Client: The target is a bacterial DUF4286 family protein: MSSQTVIWTVGINCQTEDEDKFNAWYDDVHVPMLLQGNFVKKVTRFKLAEETYHVGTVTQACPTYLTIYEFDNQARFEAWMNSPARIEAGEDKTKTWGDKVYDVQWATRYNLTNTWNG

The starting design is an antibody Fv: VH: EVQLVESGGGLVQPGRSLRLSCTASGFNLGPHFIDWVRQAPGKGLEWVAEIRNRAGKYHTEYAESVKGRFTISRDDSKSIVYLQMNSLRTEDTALYYCTRLILTYDSFGNEQMKFVWGKGTTVTVSS VL: DIQMTQSPSSVSASVGDRVTITCRASQSIGSALNWYQQKPGKAPKLLIYKADNLVSGVPSRFSGSGSGTDFTLTISSLQPEDFASYFCQQMYSTRWTFGGGTKVEME

Predicted complex (target, then binder):
């Protein structure tokens, strides 16, 4: 029940003119800081390749970048929320970039229901 | 508590040097940026210098008015940030603060911002 | 560097008055604008961050608005403790710049 895997998904658009510098910082500084303290099990980043519409008309574009943070359970996610690791990473982001680093389009938590291996 | 205490201010003649200290307590200095901000008597605030955290490889940035004359540095093992002020000018006369950003997040994930300031140390540059 | 032009430089007001202070940036800074209160002999106190977010514990009579280049701090009903100096500050750049300040005086 509360021992189920949880993911935290964050969709963002880069706001800085130097997208290569932003991505290097995100990968080399931001994620390593977020991983401190062993709250987060895994972090995976994705870049939008192509928007796909399956049914109907979609009026809101997907964000360019998706980051998925995986936690062993909800308790680990909740402990991370105001952990030193997350706070320090947020302070570093704000000080390094000000408010111009990226625009968060959404941030959503999902609970694992099932897994299939191919 | 998170505290910053500035020291090392005083009266000096133009062209001389002075080193200010910003002593941190109640937190681990290493992960944090520290900024110096000054305020001339009866005037507004002017950002002076910043030193990045360990992750930022302690890189430094300076206001144009002090670049080449001031050097910010840190000793995380002593929890101290220094501002070395060389070639002082009368226009450097001010109350010097060090400050640190604090963030927290509420139960909805919203960011809450705060700064810690010291009480400042006075530098007077006068013949 | 981003210049912050703050007006007025001073305002005379009475308890209960509505006070409006403006700040203009020399380029767009999005919403990256902070407002501070400062009383004589004290360090600045953050009131509002990111243009319109009220710091916890700051009275609800303080509010901020604006984005881009034009920003406003409003005190809806001035109280005796609100006579002080007010400064805007941009955090869009790591090289902070402050407005010149507004002194809010009794009368």

With residues numbered sequentially along each chain, how does it sit?

Consultant: Mostly through VH, against a helical surface. VH Asp35 and Glu50 form salt bridges with target Lys95, VH Arg100 pairs with target Glu91, and VH Asn53 hydrogen-bonds to target Asp92. VH Phe33, Leu101, Leu103 and Tyr105 add packing, while VL meets the target around Asp99. All the structures and binding changes we discuss are computed predictions, unconfirmed by measurement.

Client: VH Pro31, in CDR-H1, rests against target Glu88. Does P31N improve or worsen binding?

Consultant: It is predicted to worsen it. The mutant has no reliable pose, so contacts cannot tell us why.

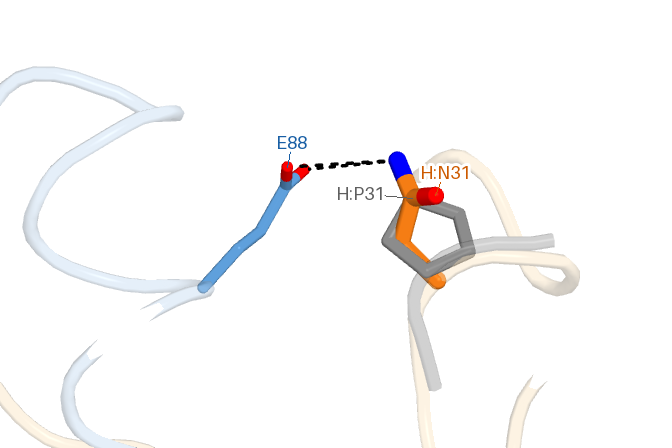
VH P31N beside target Glu88, with the old side chain gray, the new one orange and target residues blue. Each close-up shows one of several predicted models, with close polar atoms joined by dashes; the text counts only contacts that most of the models share.

Client: VH Arg100, in CDR-H3, has that salt bridge to target Glu91. Would R100Y hurt the binder's grip?

Consultant: Yes, predicted binding is far weaker, and no dependable pose emerges. Tyrosine has no positive charge to offer the glutamate, which probably explains the loss.

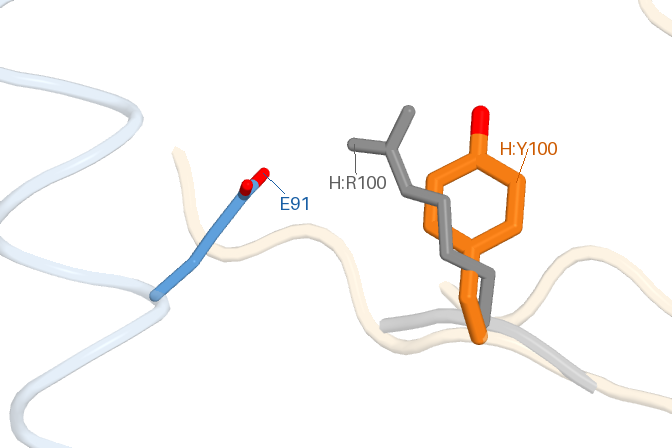
VH R100Y laid onto the template's pose, with target Glu91.

Client: VH Asp35, in CDR-H1, pairs with target Lys95, and VH Glu111, in CDR-H3, grazes target Lys93 and Thr94. Compared with the starting template, does D35W plus E111Q improve binding?

Consultant: No, computed binding declines sharply, leaving the pose uncertain. Replacing a salt bridge with a bulky ring is the likelier cause, but the two mutations are not separated.

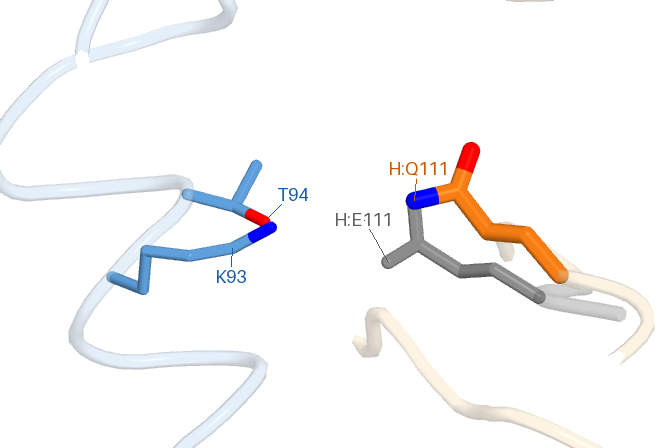
VH E111Q laid onto the template's pose, with target Lys93 and Thr94.

Client: VH Gly56, in CDR-H2, has no lasting target contact. Predict which way G56H shifts affinity.

Consultant: Upward; predicted affinity rises greatly, and this mutant becomes the template. The histidine lies against target Val29 and Thr96 and hydrogen-bonds to target Asp92 and Thr96. It seems to fill a vacant, partly polar space. That apparently outweighs losing the backbone hydrogen bond between VH Tyr105 and target Asn82, and the contact of VL Ala32 with target Asp99.

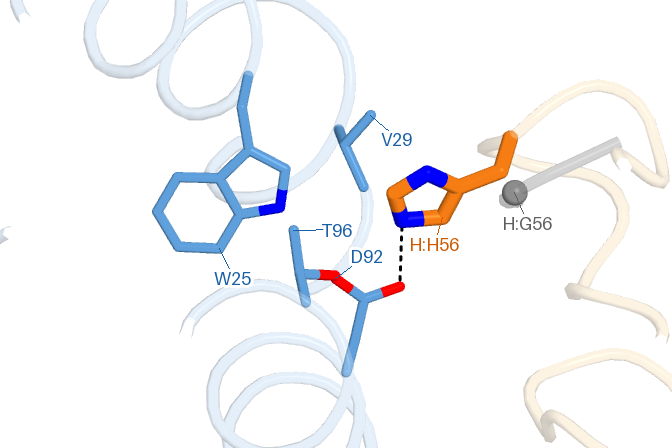
VH G56H with target Trp25, Val29, Asp92 and Thr96.

Client: VH Pro31 touches target Glu88. VH Leu103, in CDR-H3, covers target Gly90 and Glu91, with a backbone hydrogen bond to the latter. Does P31M with L103I improve or worsen binding?

Consultant: It worsens predicted binding considerably. Both new residues keep the old contacts, so those do not explain it. Losing proline's rigidity or adding isoleucine's branch near the backbone might unsettle the loops, but neither can be singled out.

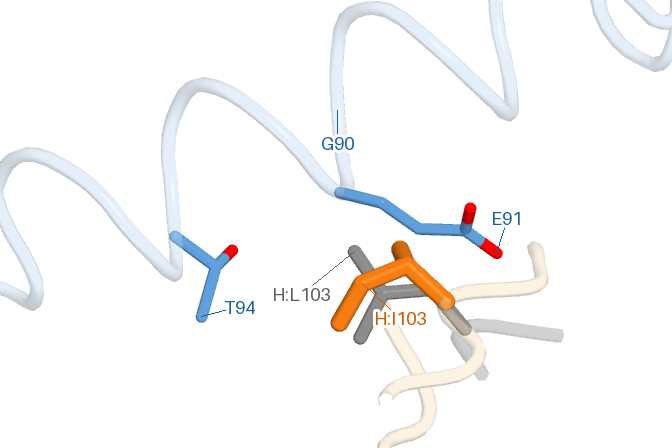
VH L103I with target Gly90, Glu91 and Thr94.

Client: Would VH L103N alone, replacing that leucine over target Gly90 and Glu91, hurt the grip?

Consultant: Yes, it is expected to weaken binding. Asparagine keeps the backbone bond and packing with target Glu91 but loses target Gly90. A glycine leaves a helix surface exposed, and leucine probably covers it better than a polar amide does.

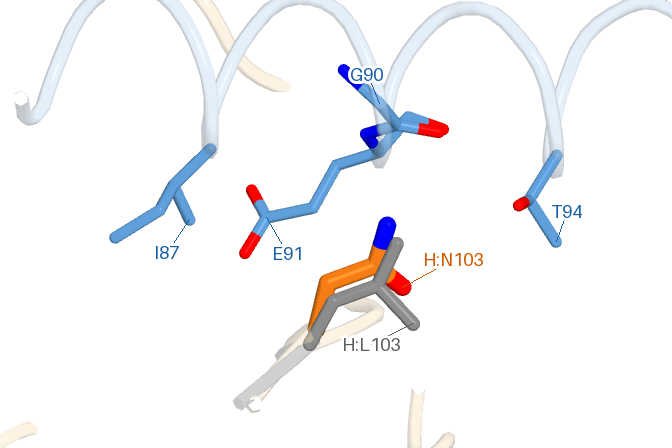
VH L103N with target Ile87, Gly90, Glu91 and Thr94.

Client: VL Gly30, in CDR-L1, just brushes target Asp99. Does G30Y bind better than the template?

Consultant: No, modelled binding is on a par, so the template stays. The tyrosine only skims target Gln15, suggesting it is too peripheral to add much.

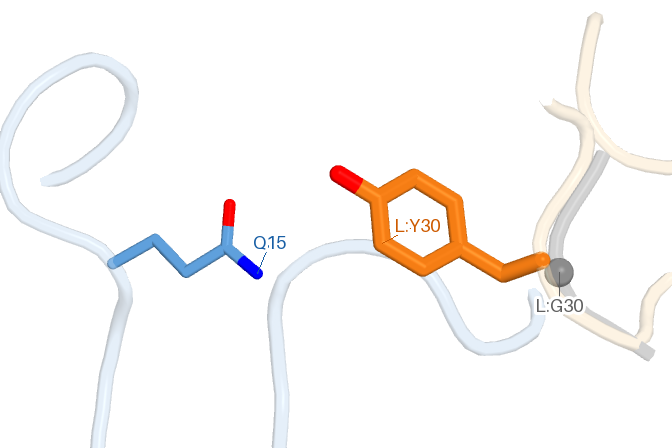
VL G30Y with target Gln15.

Client: VH His56 touches target Val29 and hydrogen-bonds to target Asp92 and Thr96. Which way does H56F shift affinity?

Consultant: Downward; predicted affinity drops steeply, with no trustworthy pose. Phenylalanine is larger and its ring cannot make those hydrogen bonds, so aromatic character alone seems insufficient.

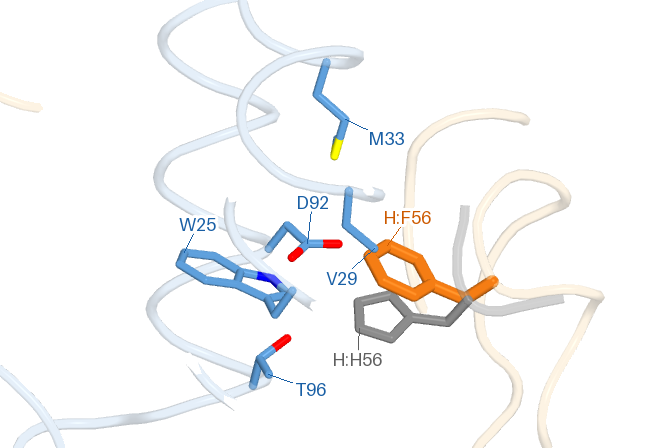
VH H56F laid onto the template's pose, with target Trp25, Val29, Met33, Asp92 and Thr96.

Client: VH Pro31 sits on target Glu88, while VH Ile102, in CDR-H3, hardly reaches target Glu91. Does P31N with I102K improve or worsen binding?

Consultant: It improves predicted binding, and both mutations enter the template. VH Asn31 meets target Met33 and Glu88 and hydrogen-bonds to target Gln36 and Glu88. VH His32 now leans on that glutamate too. VH Lys102 still hardly reaches target Glu91, though its charge may suit this acidic area. P31N alone fared worse on the starting design, so the gain could depend on VH Lys102, the presence of VH His56, or both.

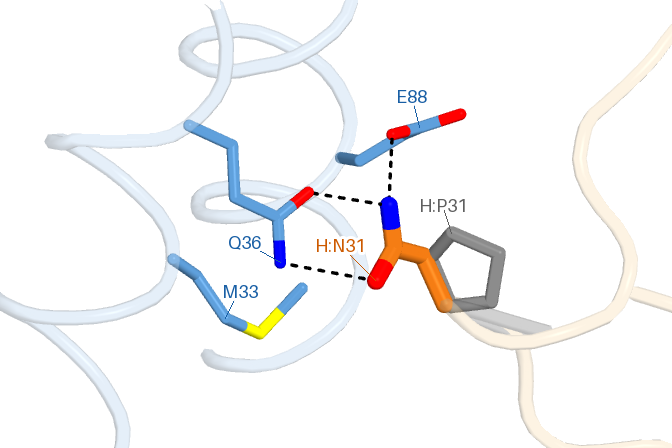
VH P31N with target Met33, Gln36 and Glu88.

Client: Back to VH His56, nestled among target Val29, Asp92 and Thr96. Would H56Y hurt the grip?

Consultant: Yes, computed binding is much weaker. Tyrosine hydrogen-bonds to target Trp25, Asp92 and Thr96 and still touches target Val29, but the pose shifts and VH Ala55 loses target Met33. The longer side chain probably makes its bonds at the expense of the overall fit.

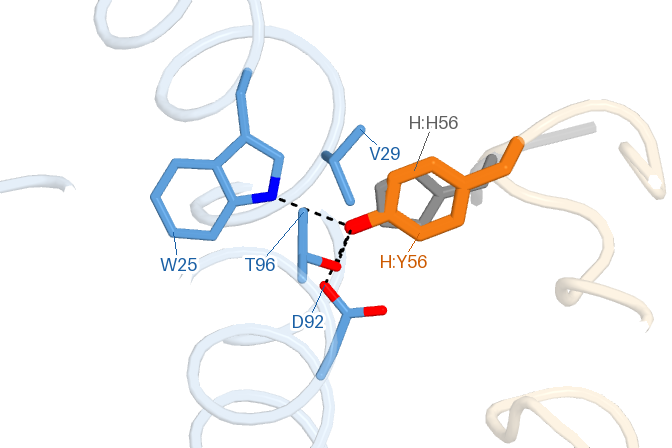
VH H56Y with target Trp25, Val29, Asp92 and Thr96.

Client: VH Asn31 touches target Met33 and hydrogen-bonds to target Gln36 and Glu88. Against the template, does N31I improve binding?

Consultant: No, predicted binding declines sharply. Isoleucine keeps only the packing against target Glu88. VH His32 loses its packing there and VH Ala55 loses target Met33, although VH Tyr105 gains target Ile87. In this template, the amide's hydrogen bonds likely help seat the neighbouring residues.

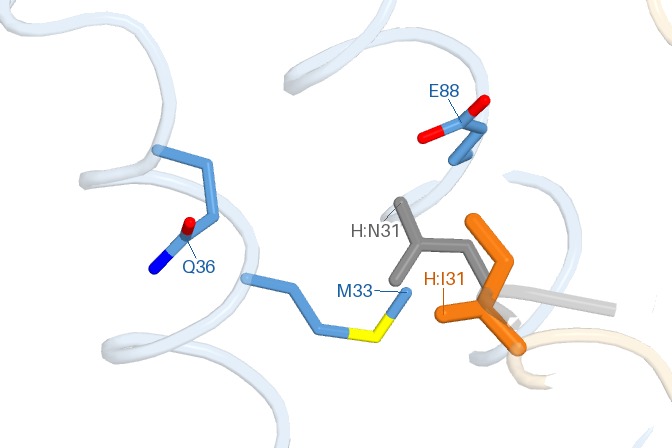
VH N31I with target Met33, Gln36 and Glu88.

Client: VH Glu50, in CDR-H2, pairs with target Lys95, and VH Leu103 covers target Gly90 and Glu91. Predict the direction for E50Q with L103Y.

Consultant: Downward; affinity is expected to fall a long way, and the pose is unresolved. Neutralizing a salt bridge partner could be responsible, as could crowding the helix with tyrosine.

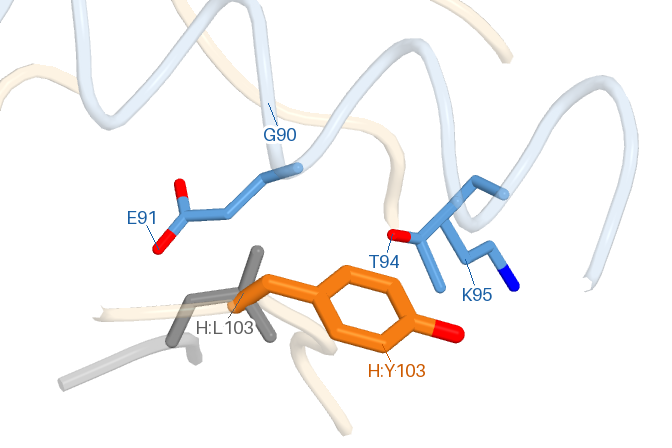
VH L103Y laid onto the template's pose, with target Gly90, Glu91, Thr94 and Lys95.

Client: VH Asn53, in CDR-H2, hydrogen-bonds to target Asp92. Does N53D improve or worsen binding?

Consultant: It worsens modelled binding severely, and no convincing pose remains. The shape hardly changes, but a hydrogen-bond donor becomes a negative charge, which the target's aspartate probably repels.

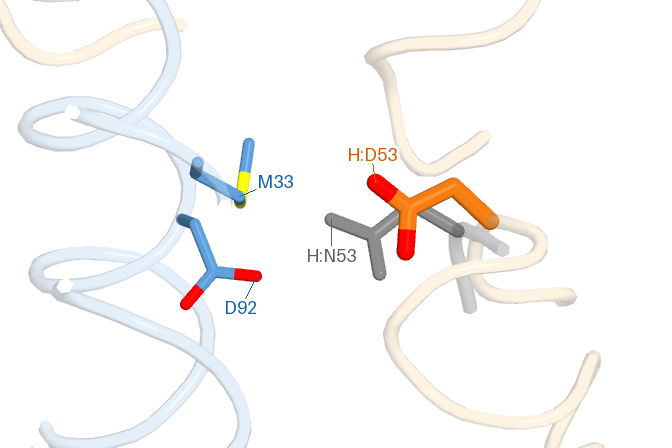
VH N53D laid onto the template's pose, with target Met33 and Asp92.

Client: Nearby, VH Ala55 rests on target Val29 and Met33. Would A55F hurt the grip?

Consultant: No, it is predicted to improve it, making this the template. The ring spreads across target Val29, Pro32, Met33 and Gln36, a largely nonpolar patch that alanine probably leaves underused. VH Arg54 also gains a hydrogen bond to target Gln36, while VH Asn31 gives up target Met33.

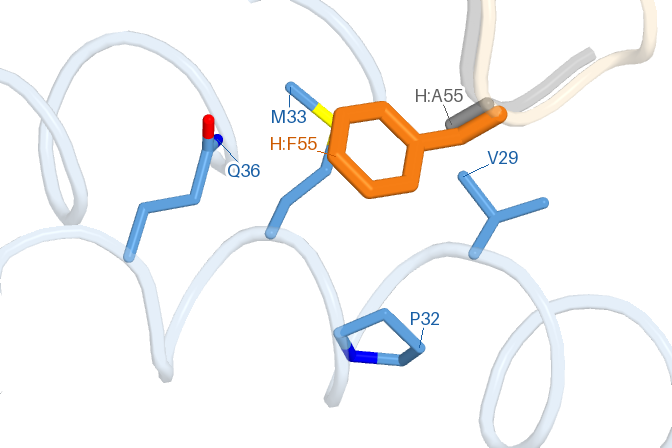
VH A55F with target Val29, Pro32, Met33 and Gln36.

Client: VH His56 still contacts target Val29, Asp92 and Thr96. Does H56N bind better than this template?

Consultant: No, predicted binding is about equal, and histidine stays. Asparagine keeps target Val29 and the hydrogen bond to target Asp92 but loses target Thr96, while VH Tyr105 picks up target Arg86. Set beside glycine, phenylalanine and tyrosine, this suggests the position suits a compact side chain that donates a hydrogen bond.

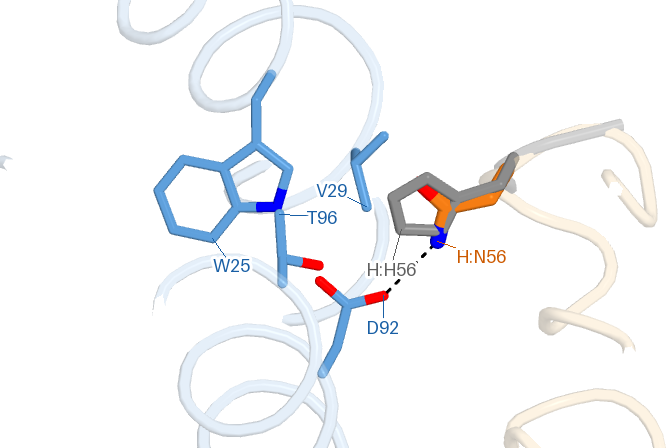
VH H56N with target Trp25, Val29, Asp92 and Thr96.

Client: VH Met113, in CDR-H3, grazes target Thr94, and VL Ser31, in CDR-L1, has a backbone hydrogen bond with target Asp99. Which way does VH M113R plus VL S31K shift affinity?

Consultant: Neither way; computed affinity is essentially unchanged, and the template stands. VH Arg113 forms a salt bridge with target Asp99, but VL Lys31 has no stable contact. VL Met91 gains a bond between its backbone and that of target Asp99, and VH Phe33 and Tyr105 reach target Thr96 and Arg86, respectively. The gains and the loss may cancel.

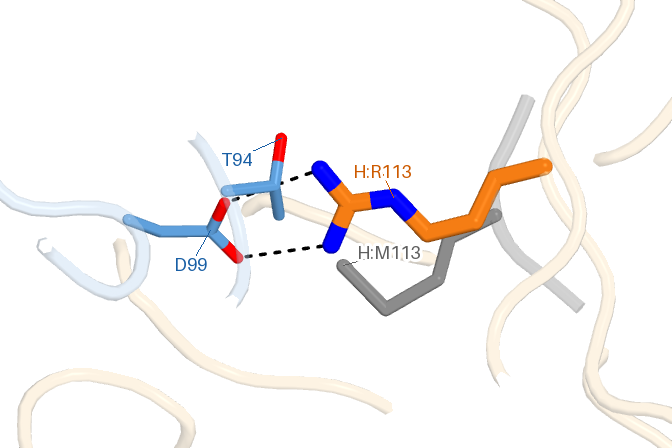
VH M113R with target Thr94 and Asp99.

Client: Which design comes out best overall?

Consultant: The one carrying VH P31N, A55F, G56H and I102K. It is predicted to bind far better than the start, with a confidently modelled interface.

Its sequence is: VH: EVQLVESGGGLVQPGRSLRLSCTASGFNLGNHFIDWVRQAPGKGLEWVAEIRNRFHKYHTEYAESVKGRFTISRDDSKSIVYLQMNSLRTEDTALYYCTRLKLTYDSFGNEQMKFVWGKGTTVTVSS VL: DIQMTQSPSSVSASVGDRVTITCRASQSIGSALNWYQQKPGKAPKLLIYKADNLVSGVPSRFSGSGSGTDFTLTISSLQPEDFASYFCQQMYSTRWTFGGGTKVEME

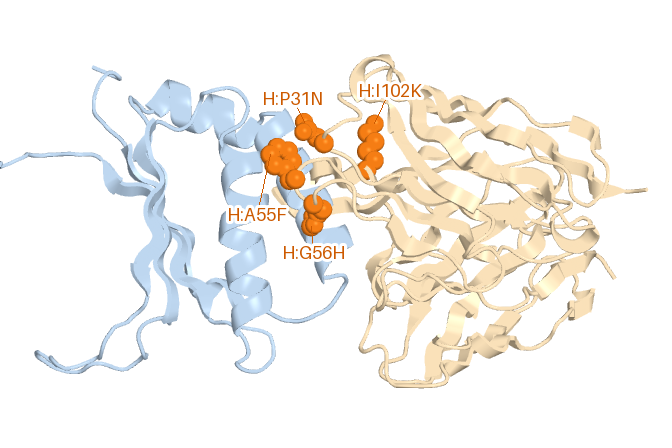
The whole final complex, with the target pale blue, the binder pale orange and side chains that differ from the start as orange spheres.

Client: So what does this target want from a binder?

Consultant: The predictions favor matched charges at the centre: acids at VH 35 and 50 for target Lys95, and arginine at VH 100 for target Glu91. The case for the acids is less direct, since each changes only alongside another mutation. Target Asp92 suits compact hydrogen-bond donors, with asparagine at VH 53 and histidine or asparagine at VH 56.

Around that centre, they favor phenylalanine at VH 55 over target Val29, Pro32 and Met33, and leucine at VH 103 over target Gly90. Asparagine at VH 31 suits target Gln36 and Glu88, at least with VH His56 and Lys102 present.

They argue against removing the central salt bridges, placing an acid beside target Asp92, putting phenylalanine or tyrosine at VH 56, or trading VH Asn31 for isoleucine or VH Leu103 for asparagine. The mutations at the rim near target Asp99 bring no predicted gain.